The target is a flavin reductase like domain-containing protein.

Target sequence: MELELKNWYKILSPRTVVLISTIDAQGKSNAAPYSFVMPISCQPAMIGFASAPKHHTLFNIRQTKEFIINIPSEGIIDQVWQCAKPYPQGVSEIKETGLTEEKARKVSIPRIGECLGWFECRCEFEKEIGDHVMVVGHVLHAEVRDEWWKDDKYLAISAKPLLHIGGAEFAIPGWATEPVEQ

Starting minibinder: MKYEELSPKMQEVFDLFGVYGDFSKFFYSDKLRIKVMREALEKYPDYIDNLSEEEIEELIEEYKEYLQ

Structure prediction before any mutation:
Amino acid sequence: MELELKNWYKILSPRTVVLISTIDAQGKSNAAPYSFVMPISCQPAMIGFASAPKHHTLFNIRQTKEFIINIPSEGIIDQVWQCAKPYPQGVSEIKETGLTEEKARKVSIPRIGECLGWFECRCEFEKEIGDHVMVVGHVLHAEVRDEWWKDDKYLAISAKPLLHIGGAEFAIPGWATEPVEQ
Amino acid sequence: MKYEELSPKMQEVFDLFGVYGDFSKFFYSDKLRIKVMREALEKYPDYIDNLSEEEIEELIEEYKEYLQ
Repeated sequence: MELELKNWYKILSPRTVVLISTIDAQGKSNAAPYSFVMPISCQPAMIGFASAPKHHTLFNIRQTKEFIINIPSEGIIDQVWQCAKPYPQGVSEIKETGLTEEKARKVSIPRIGECLGWFECRCEFEKEIGDHVMVVGHVLHAEVRDEWWKDDKYLAISAKPLLHIGGAEFAIPGWATEPVEQ
Repeated sequence: MKYEELSPKMQEVFDLFGVYGDFSKFFYSDKLRIKVMREALEKYPDYIDNLSEEEIEELIEEYKEYLQ
């Protein structure tokens, strides 16, 4: 069927879900989920995401130039959903949802301990594109829990990272498949 | 409706909660956006001059117009 253009992006799902953590100028942590996220460059290591304008995430990044991409698994789906709700400036979604702040390696922002992996980033630039702001950052540190990394492979099926279908609907990887002829 | 056409109080709400446009791709419906906005105003009333139930309903009606 032909789609109305307001719906165009919905067939580009499922998409990776991340929680992006930041801090404000007073050191108060913030976290929000995003599914408009993608690798940008392998070398140098760069990642991008798109945010609606004027979100607390963007305001905090403009102040600190730092953010963390936290990769949630199925086990914290309810907390991921609660982080999407509106909170006043200065209220930490990490604390309000019962998630755990951990010290990061390369940035001043706390990371979310319940996640399966992390990219600690410095913002390189942002650009207004239509009704979103694209943020591109350098990955200063990348880490994954030991149980999800073996023989230079990410064990994505067992790690059960969250995928976004749309709205409150999520998926997890079911099984891996390969082309018949390699 | 644009942010600039909102009442000063609703602009304060938008600025405080960081809620512009559809504010999250995790919310596909205006019914859900209205529900979570009402919950936020009810949960954090001391952040906005201790809003009364009547003031919250006035803001929600304005928010509905914004979403149209």

All structures and binding outcomes here are computed predictions, with no affinity measurements behind them.

## Mutant 1: Phe26Val

Phe26Val leaves predicted binding about the same. In the starting binder, this helix 2 ring lies among the target's Pro33, Tyr34, Trp81, Ala84, His164 and Phe170. With valine, the binder shifts and residue 26 meets target Tyr9, Phe36 and His164, while forming a backbone hydrogen bond with Gly167. The binder's neighboring Phe27 moves onto Pro33, Tyr34 and His164, which probably compensates for the missing ring. Phe26 stays.

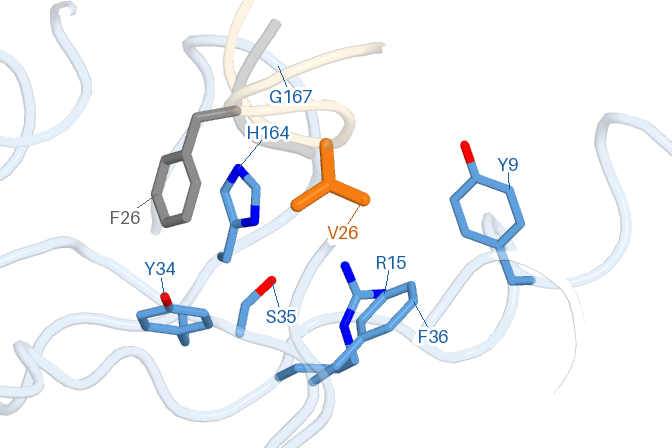
Phe26Val near target Tyr9, Phe36, His164 and Gly167, with the old side chain in gray, the new one in orange and target residues in blue. In every panel, a dashed line is a polar contact in that particular model; the text counts only contacts that most of the models share.

## Mutant 2: Ala40Leu

With Ala40Leu, predicted affinity decreases. The binder's Ala40, in helix 3, sits against target Pro86. Leucine may be too bulky there, but the mutant cannot be placed reliably on the target, so there are no new contacts to check that idea against. Alanine is kept.

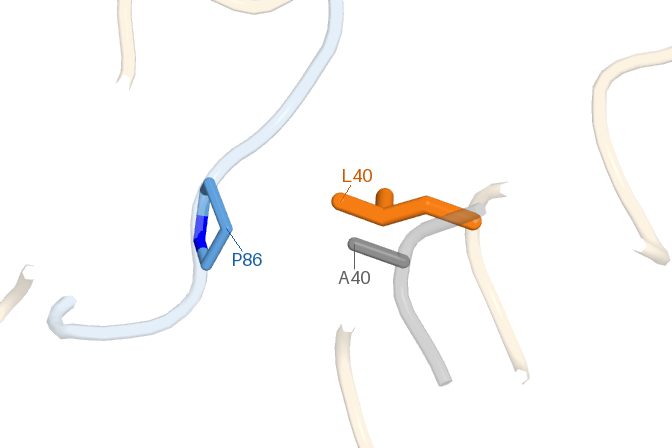
Ala40Leu beside target Pro86.

## Mutant 3: Tyr28Leu

Tyr28Leu is predicted to bind more weakly. From its binder loop, the tyrosine reaches target Lys10, Gly166 and Gly167, whereas leucine contacts Trp81 in a shifted pose. Helix 2 trades several contacts, with binder Phe23 leaving target Pro86. A flat ring can lie close against glycine backbone, and a branched side chain may be a poor replacement. The substitution is dropped.

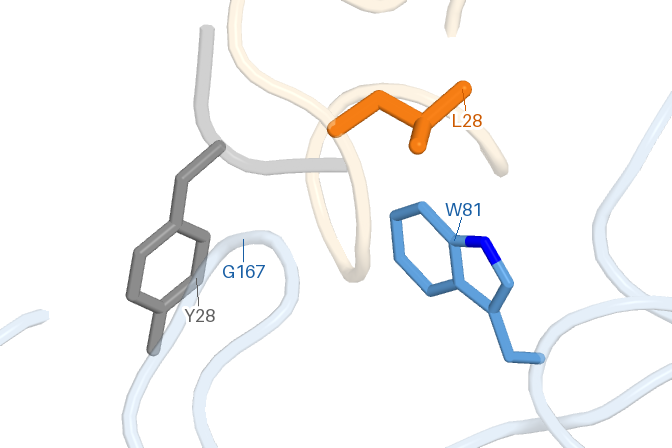
Tyr28Leu with target Trp81 and Gly167, the old binder overlaid on the new pose.

## Mutant 4: Leu6Phe/Leu16Gln

Leu6Phe/Leu16Gln comes out ahead in the prediction. Binder loop residue 6 has no lasting target contact as either amino acid. In helix 1, Gln16 does what leucine did, resting on target Pro88 and hydrogen bonding through its backbone to His56 and Gln89.

Binder Asp15 gains a backbone hydrogen bond to His56, while Val36 and Glu39 lose their contact and salt bridge, respectively, with target Lys85. This exchange does not clearly explain the gain, and neither substitution can be credited alone. Both enter the best design so far.

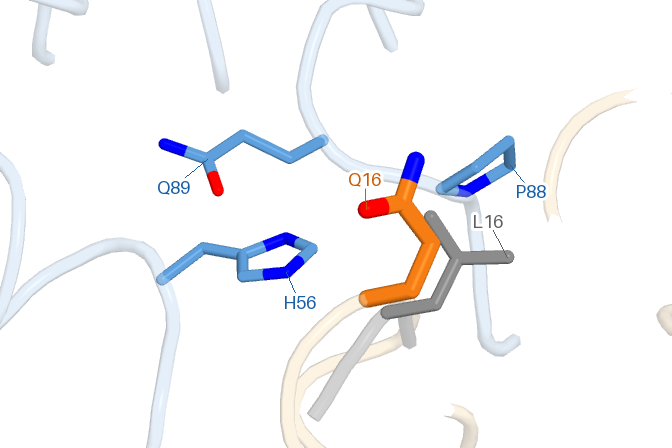
Leu16Gln beside target His56, Pro88 and Gln89.

## Mutant 5: Tyr47Glu

Predicted binding is weaker with Tyr47Glu than with the best design so far. This binder loop tyrosine covers target Pro88 and Val91, and glutamate retains only Pro88. The likely cost is lost hydrophobic contact, perhaps compounded by placing a charge against a nonpolar patch. Tyr47 remains.

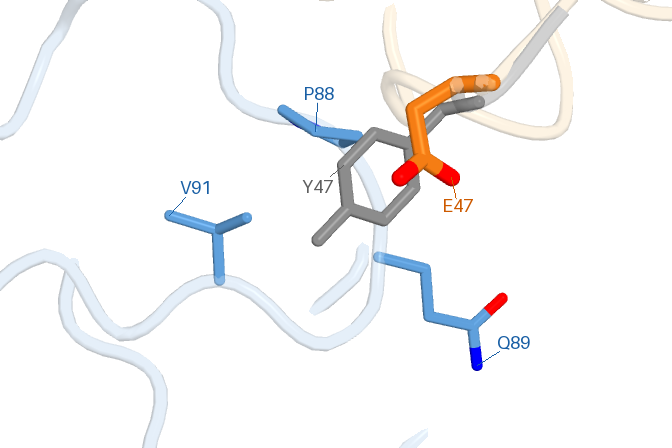
Tyr47Glu near target Pro88, Gln89 and Val91.

## Mutant 6: Asp15Glu/Lys25Val

Asp15Glu/Lys25Val makes little difference to predicted affinity. In binder helix 1, residue 15 exchanges its backbone hydrogen bond to target His56 for a salt bridge with Lys54. In helix 2, Val25 keeps the lysine's contact with target Phe36 and backbone bond to Gly167, and adds His164. The effects may be individually small or may cancel. Neither substitution is carried forward.

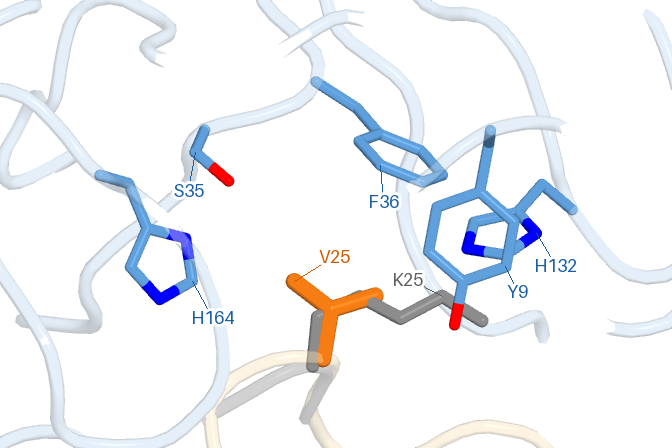
Lys25Val near target Tyr9, Phe36, His132 and His164.

## Mutant 7: Asp15Phe/Phe26Met

Asp15Phe/Phe26Met comes out roughly level in the prediction. Binder Phe15 only grazes target His56, without the aspartate's backbone hydrogen bond. Met26 leaves the pocket around target Pro33 and Trp81 for Tyr9 and Phe36, and its backbone bonds to His164 and Gly167.

Much as with Phe26Val, binder Phe27 steps in, this time against Pro33, His164 and Phe170. The pocket seems able to take its ring from either position. The pair is set aside.

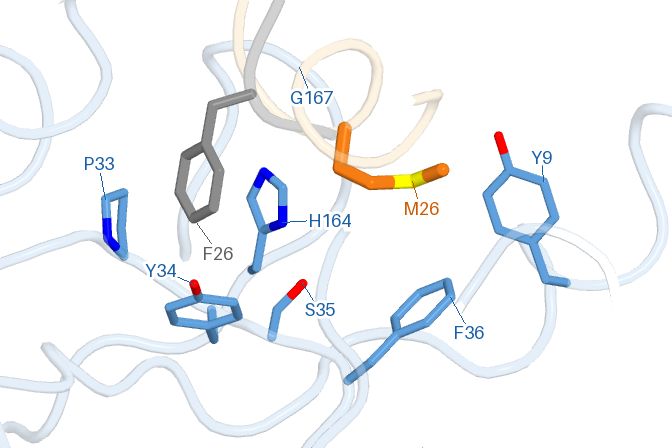
Phe26Met near target Tyr9, Pro33, Phe36, His164 and Gly167.

## Mutant 8: Val36Tyr

Val36Tyr is expected to enhance affinity. In the best design so far, this helix 3 valine touches only target Pro86. Tyrosine spans both Lys85 and Pro86, and its ring suits the nonpolar surfaces of a lysine stem and a proline.

The pose also shifts. Binder Phe23 leaves Pro86 and meets target His132, Phe26 gains a backbone bond with Gly167, and Tyr28 hydrogen bonds to the backbone of Trp81. Some contacts go, including the bond from binder Asp15 to His56. The benefit may come from this reseating as well as from the ring itself. Tyr36 is adopted.

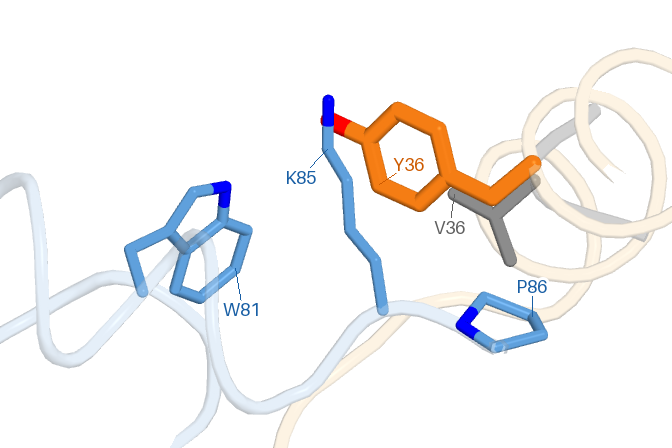
Val36Tyr beside target Trp81, Lys85 and Pro86.

## Mutant 9: Asp22Ser

Predicted affinity increases with Asp22Ser. The aspartate, in the binder loop before helix 2, lies close to the target's negatively charged Asp131. Serine is small and neutral, and just brushes target Ala52 and His55, while binder Phe26 gains contact with His132. Since serine adds so little contact of its own, relief of charge repulsion is the likeliest explanation. This mutant becomes the best design so far.

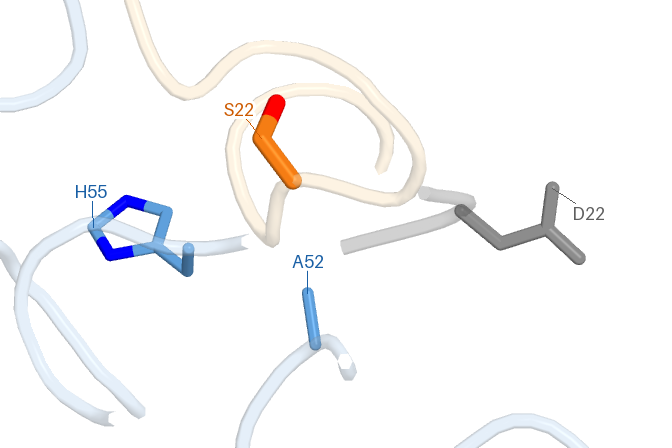
Asp22Ser near target Ala52 and His55, the old binder overlaid on the new pose.

## Mutant 10: Phe26Leu/Tyr47Met

Phe26Leu/Tyr47Met comes out behind in the prediction. Binder Leu26 holds on to target Tyr9, Phe36 and Gly167 but loses His132. Met47 keeps target Pro88 and loses Val91, as glutamate did. Nearby, binder Tyr44 gives up its contact with Tyr87 and its hydrogen bond to Glu96.

The earlier results make position 47 the stronger suspect, but the pose has changed since then and either substitution could be responsible. Both aromatic residues stay.

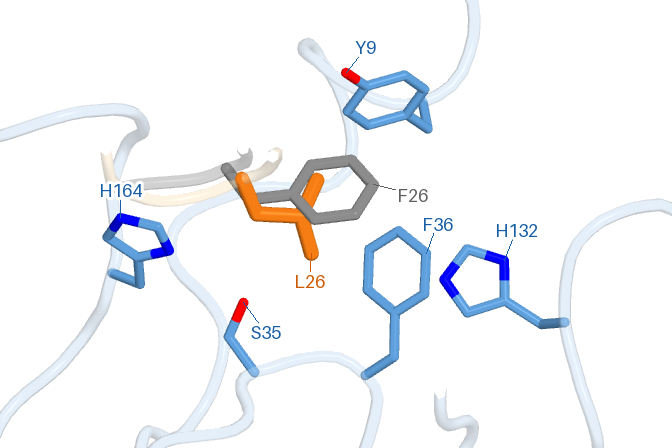
Phe26Leu near target Tyr9, Phe36, His132 and His164.

## Mutant 11: Phe23Asn

Predicted binding is essentially unchanged by Phe23Asn. The ring, in binder helix 2, now lies along target Tyr34, Ser35 and Phe36. Asparagine keeps Tyr34 and hydrogen bonds to the backbone of Ala52, so a polar interaction may offset the lost packing. Phe23 is retained.

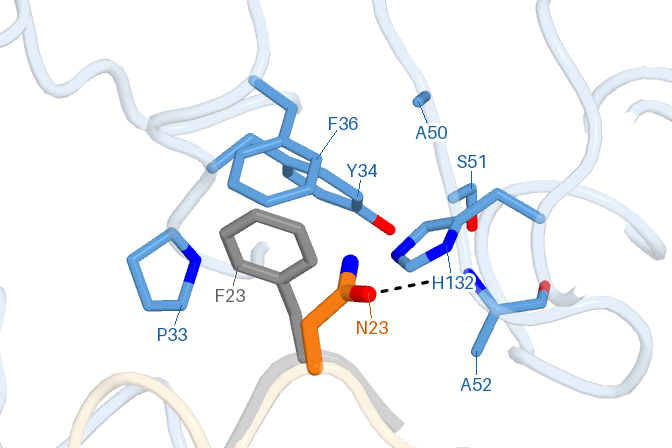
Phe23Asn near target Tyr34, Phe36 and Ala52.

## Mutant 12: Lys25Leu

Lys25Leu is expected to reduce affinity. At this stage the binder's lysine makes only glancing contact with target Asp131. Leucine settles against Tyr34 and Ser35, but binder Phe23 loses Tyr34 and Phe36, and Phe26 loses His132.

The leucine appears to gain contact at its neighbors' expense, and a favorable charge near Asp131 also goes. Valine was tolerated here alongside Asp15Glu in an earlier pose, so lysine may not be essential in every setting, but it is kept.

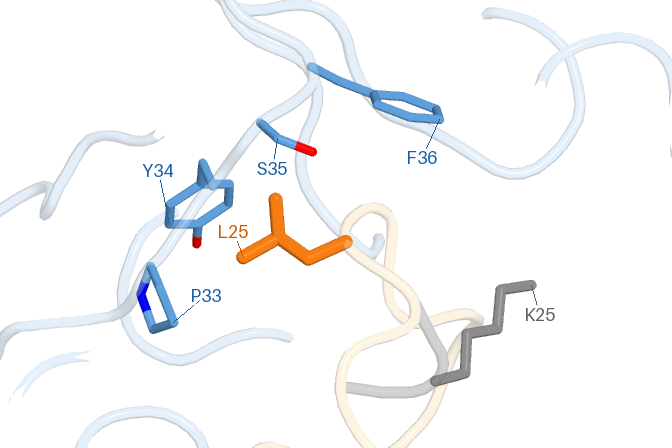
Lys25Leu near target Tyr34, Ser35 and Phe36, the old binder overlaid on the new pose.

## Mutant 13: Phe23Val

Phe23Val is predicted to bind about as tightly as the best design so far. The binder's valine keeps target Tyr34 and exchanges Ser35 and Phe36 for His55. Together with the asparagine result, this suggests that position 23 does not need a ring. The substitution is not taken up.

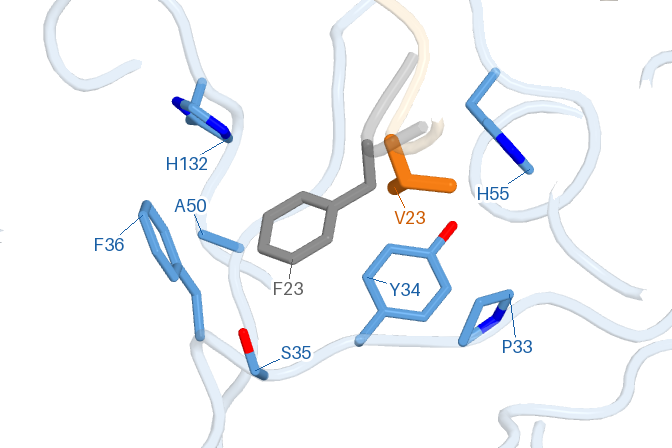
Phe23Val near target Tyr34, Ser35, Phe36 and His55.

## Mutant 14: Tyr36Leu

With Tyr36Leu, predicted binding is weaker. The binder's leucine still touches target Lys85 and Pro86, so the local contacts do not explain the drop. Farther away, binder Phe26 gains a backbone bond to His164, but Tyr44 loses target Tyr87 and its hydrogen bond to Glu96. Tyrosine may seat helix 3 better than either valine or leucine does, and it stays.

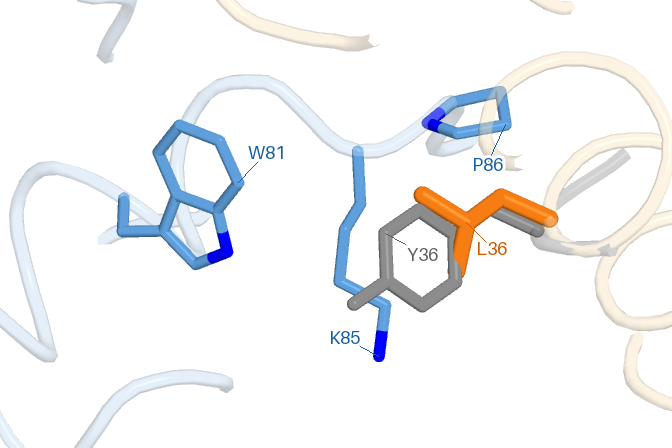
Tyr36Leu beside target Trp81, Lys85 and Pro86.

## Mutant 15: Phe17Val

Phe17Val causes a large decrease in predicted affinity. From binder helix 1, the ring spans target Pro86, Tyr87 and Pro88, while valine falls short of Pro88. Binder Met37 also loses Pro86, and Phe26 loses His132. New contacts, including a salt bridge from binder Glu39 to target Lys85, do not compensate. Phe17 probably both anchors this target loop and supports the binder residues gathered around it, so it is retained.

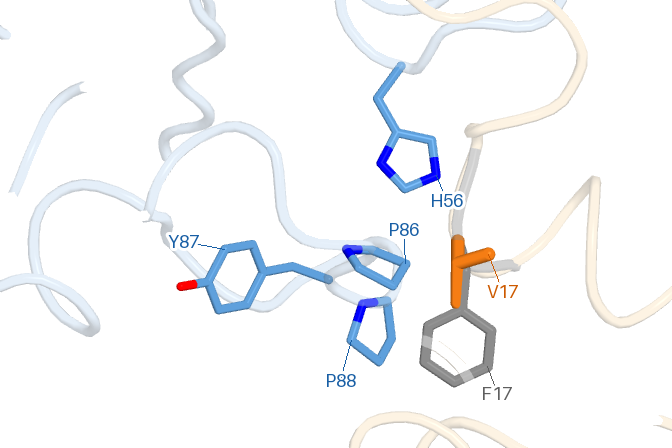
Phe17Val beside target His56, Pro86, Tyr87 and Pro88.

## The final design

The best design overall is mutant 9, carrying Leu6Phe/Leu16Gln/Asp22Ser/Val36Tyr. It is predicted to bind much more tightly than the starting design, with a confidently modelled interface.

Final sequence: MKYEEFSPKMQEVFDQFGVYGSFSKFFYSDKLRIKYMREALEKYPDYIDNLSEEEIEELIEEYKEYLQ

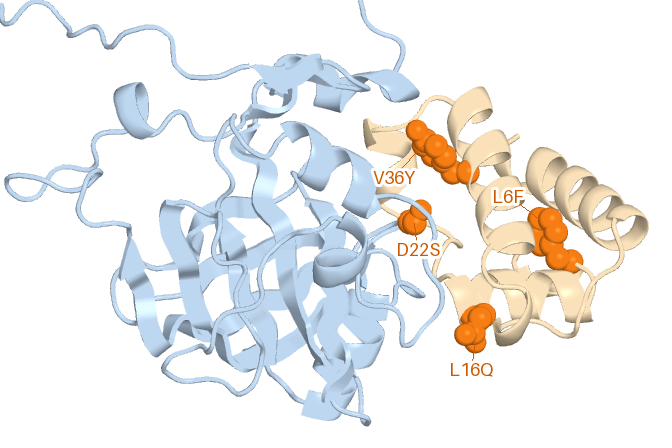
The whole final complex, with the target in pale blue, the binder in pale orange and side chains that differ from the start as orange spheres.

## What this target wants

The predictions favor aromatic coverage of the target loop from Lys85 to Val91. Binder Phe17 shows the strongest preference, with Tyr36 over Lys85 and Pro86 and Tyr47 over Pro88 and Val91. Alanine is preferred to leucine at binder position 40, beside Pro86. Binder Tyr44 and Lys43 add a hydrogen bond and a salt bridge to target Glu96, though neither was varied.

At the second patch, the models consistently place a binder ring by target Pro33, His164 and Phe170, finally supplied by Phe27. Binder Phe26 covers target Tyr9, Phe36 and His132, and Tyr28, now beside Trp81, was preferred to leucine in the starting pose. Position 23 accepts smaller polar or nonpolar residues, and position 22 favors a small neutral one.

The predictions argue against a negative charge near target Asp131, against replacing the rings on the Pro86 loop with nonaromatic side chains, and against added hydrophobic contacts, such as binder Leu25, that displace existing ones.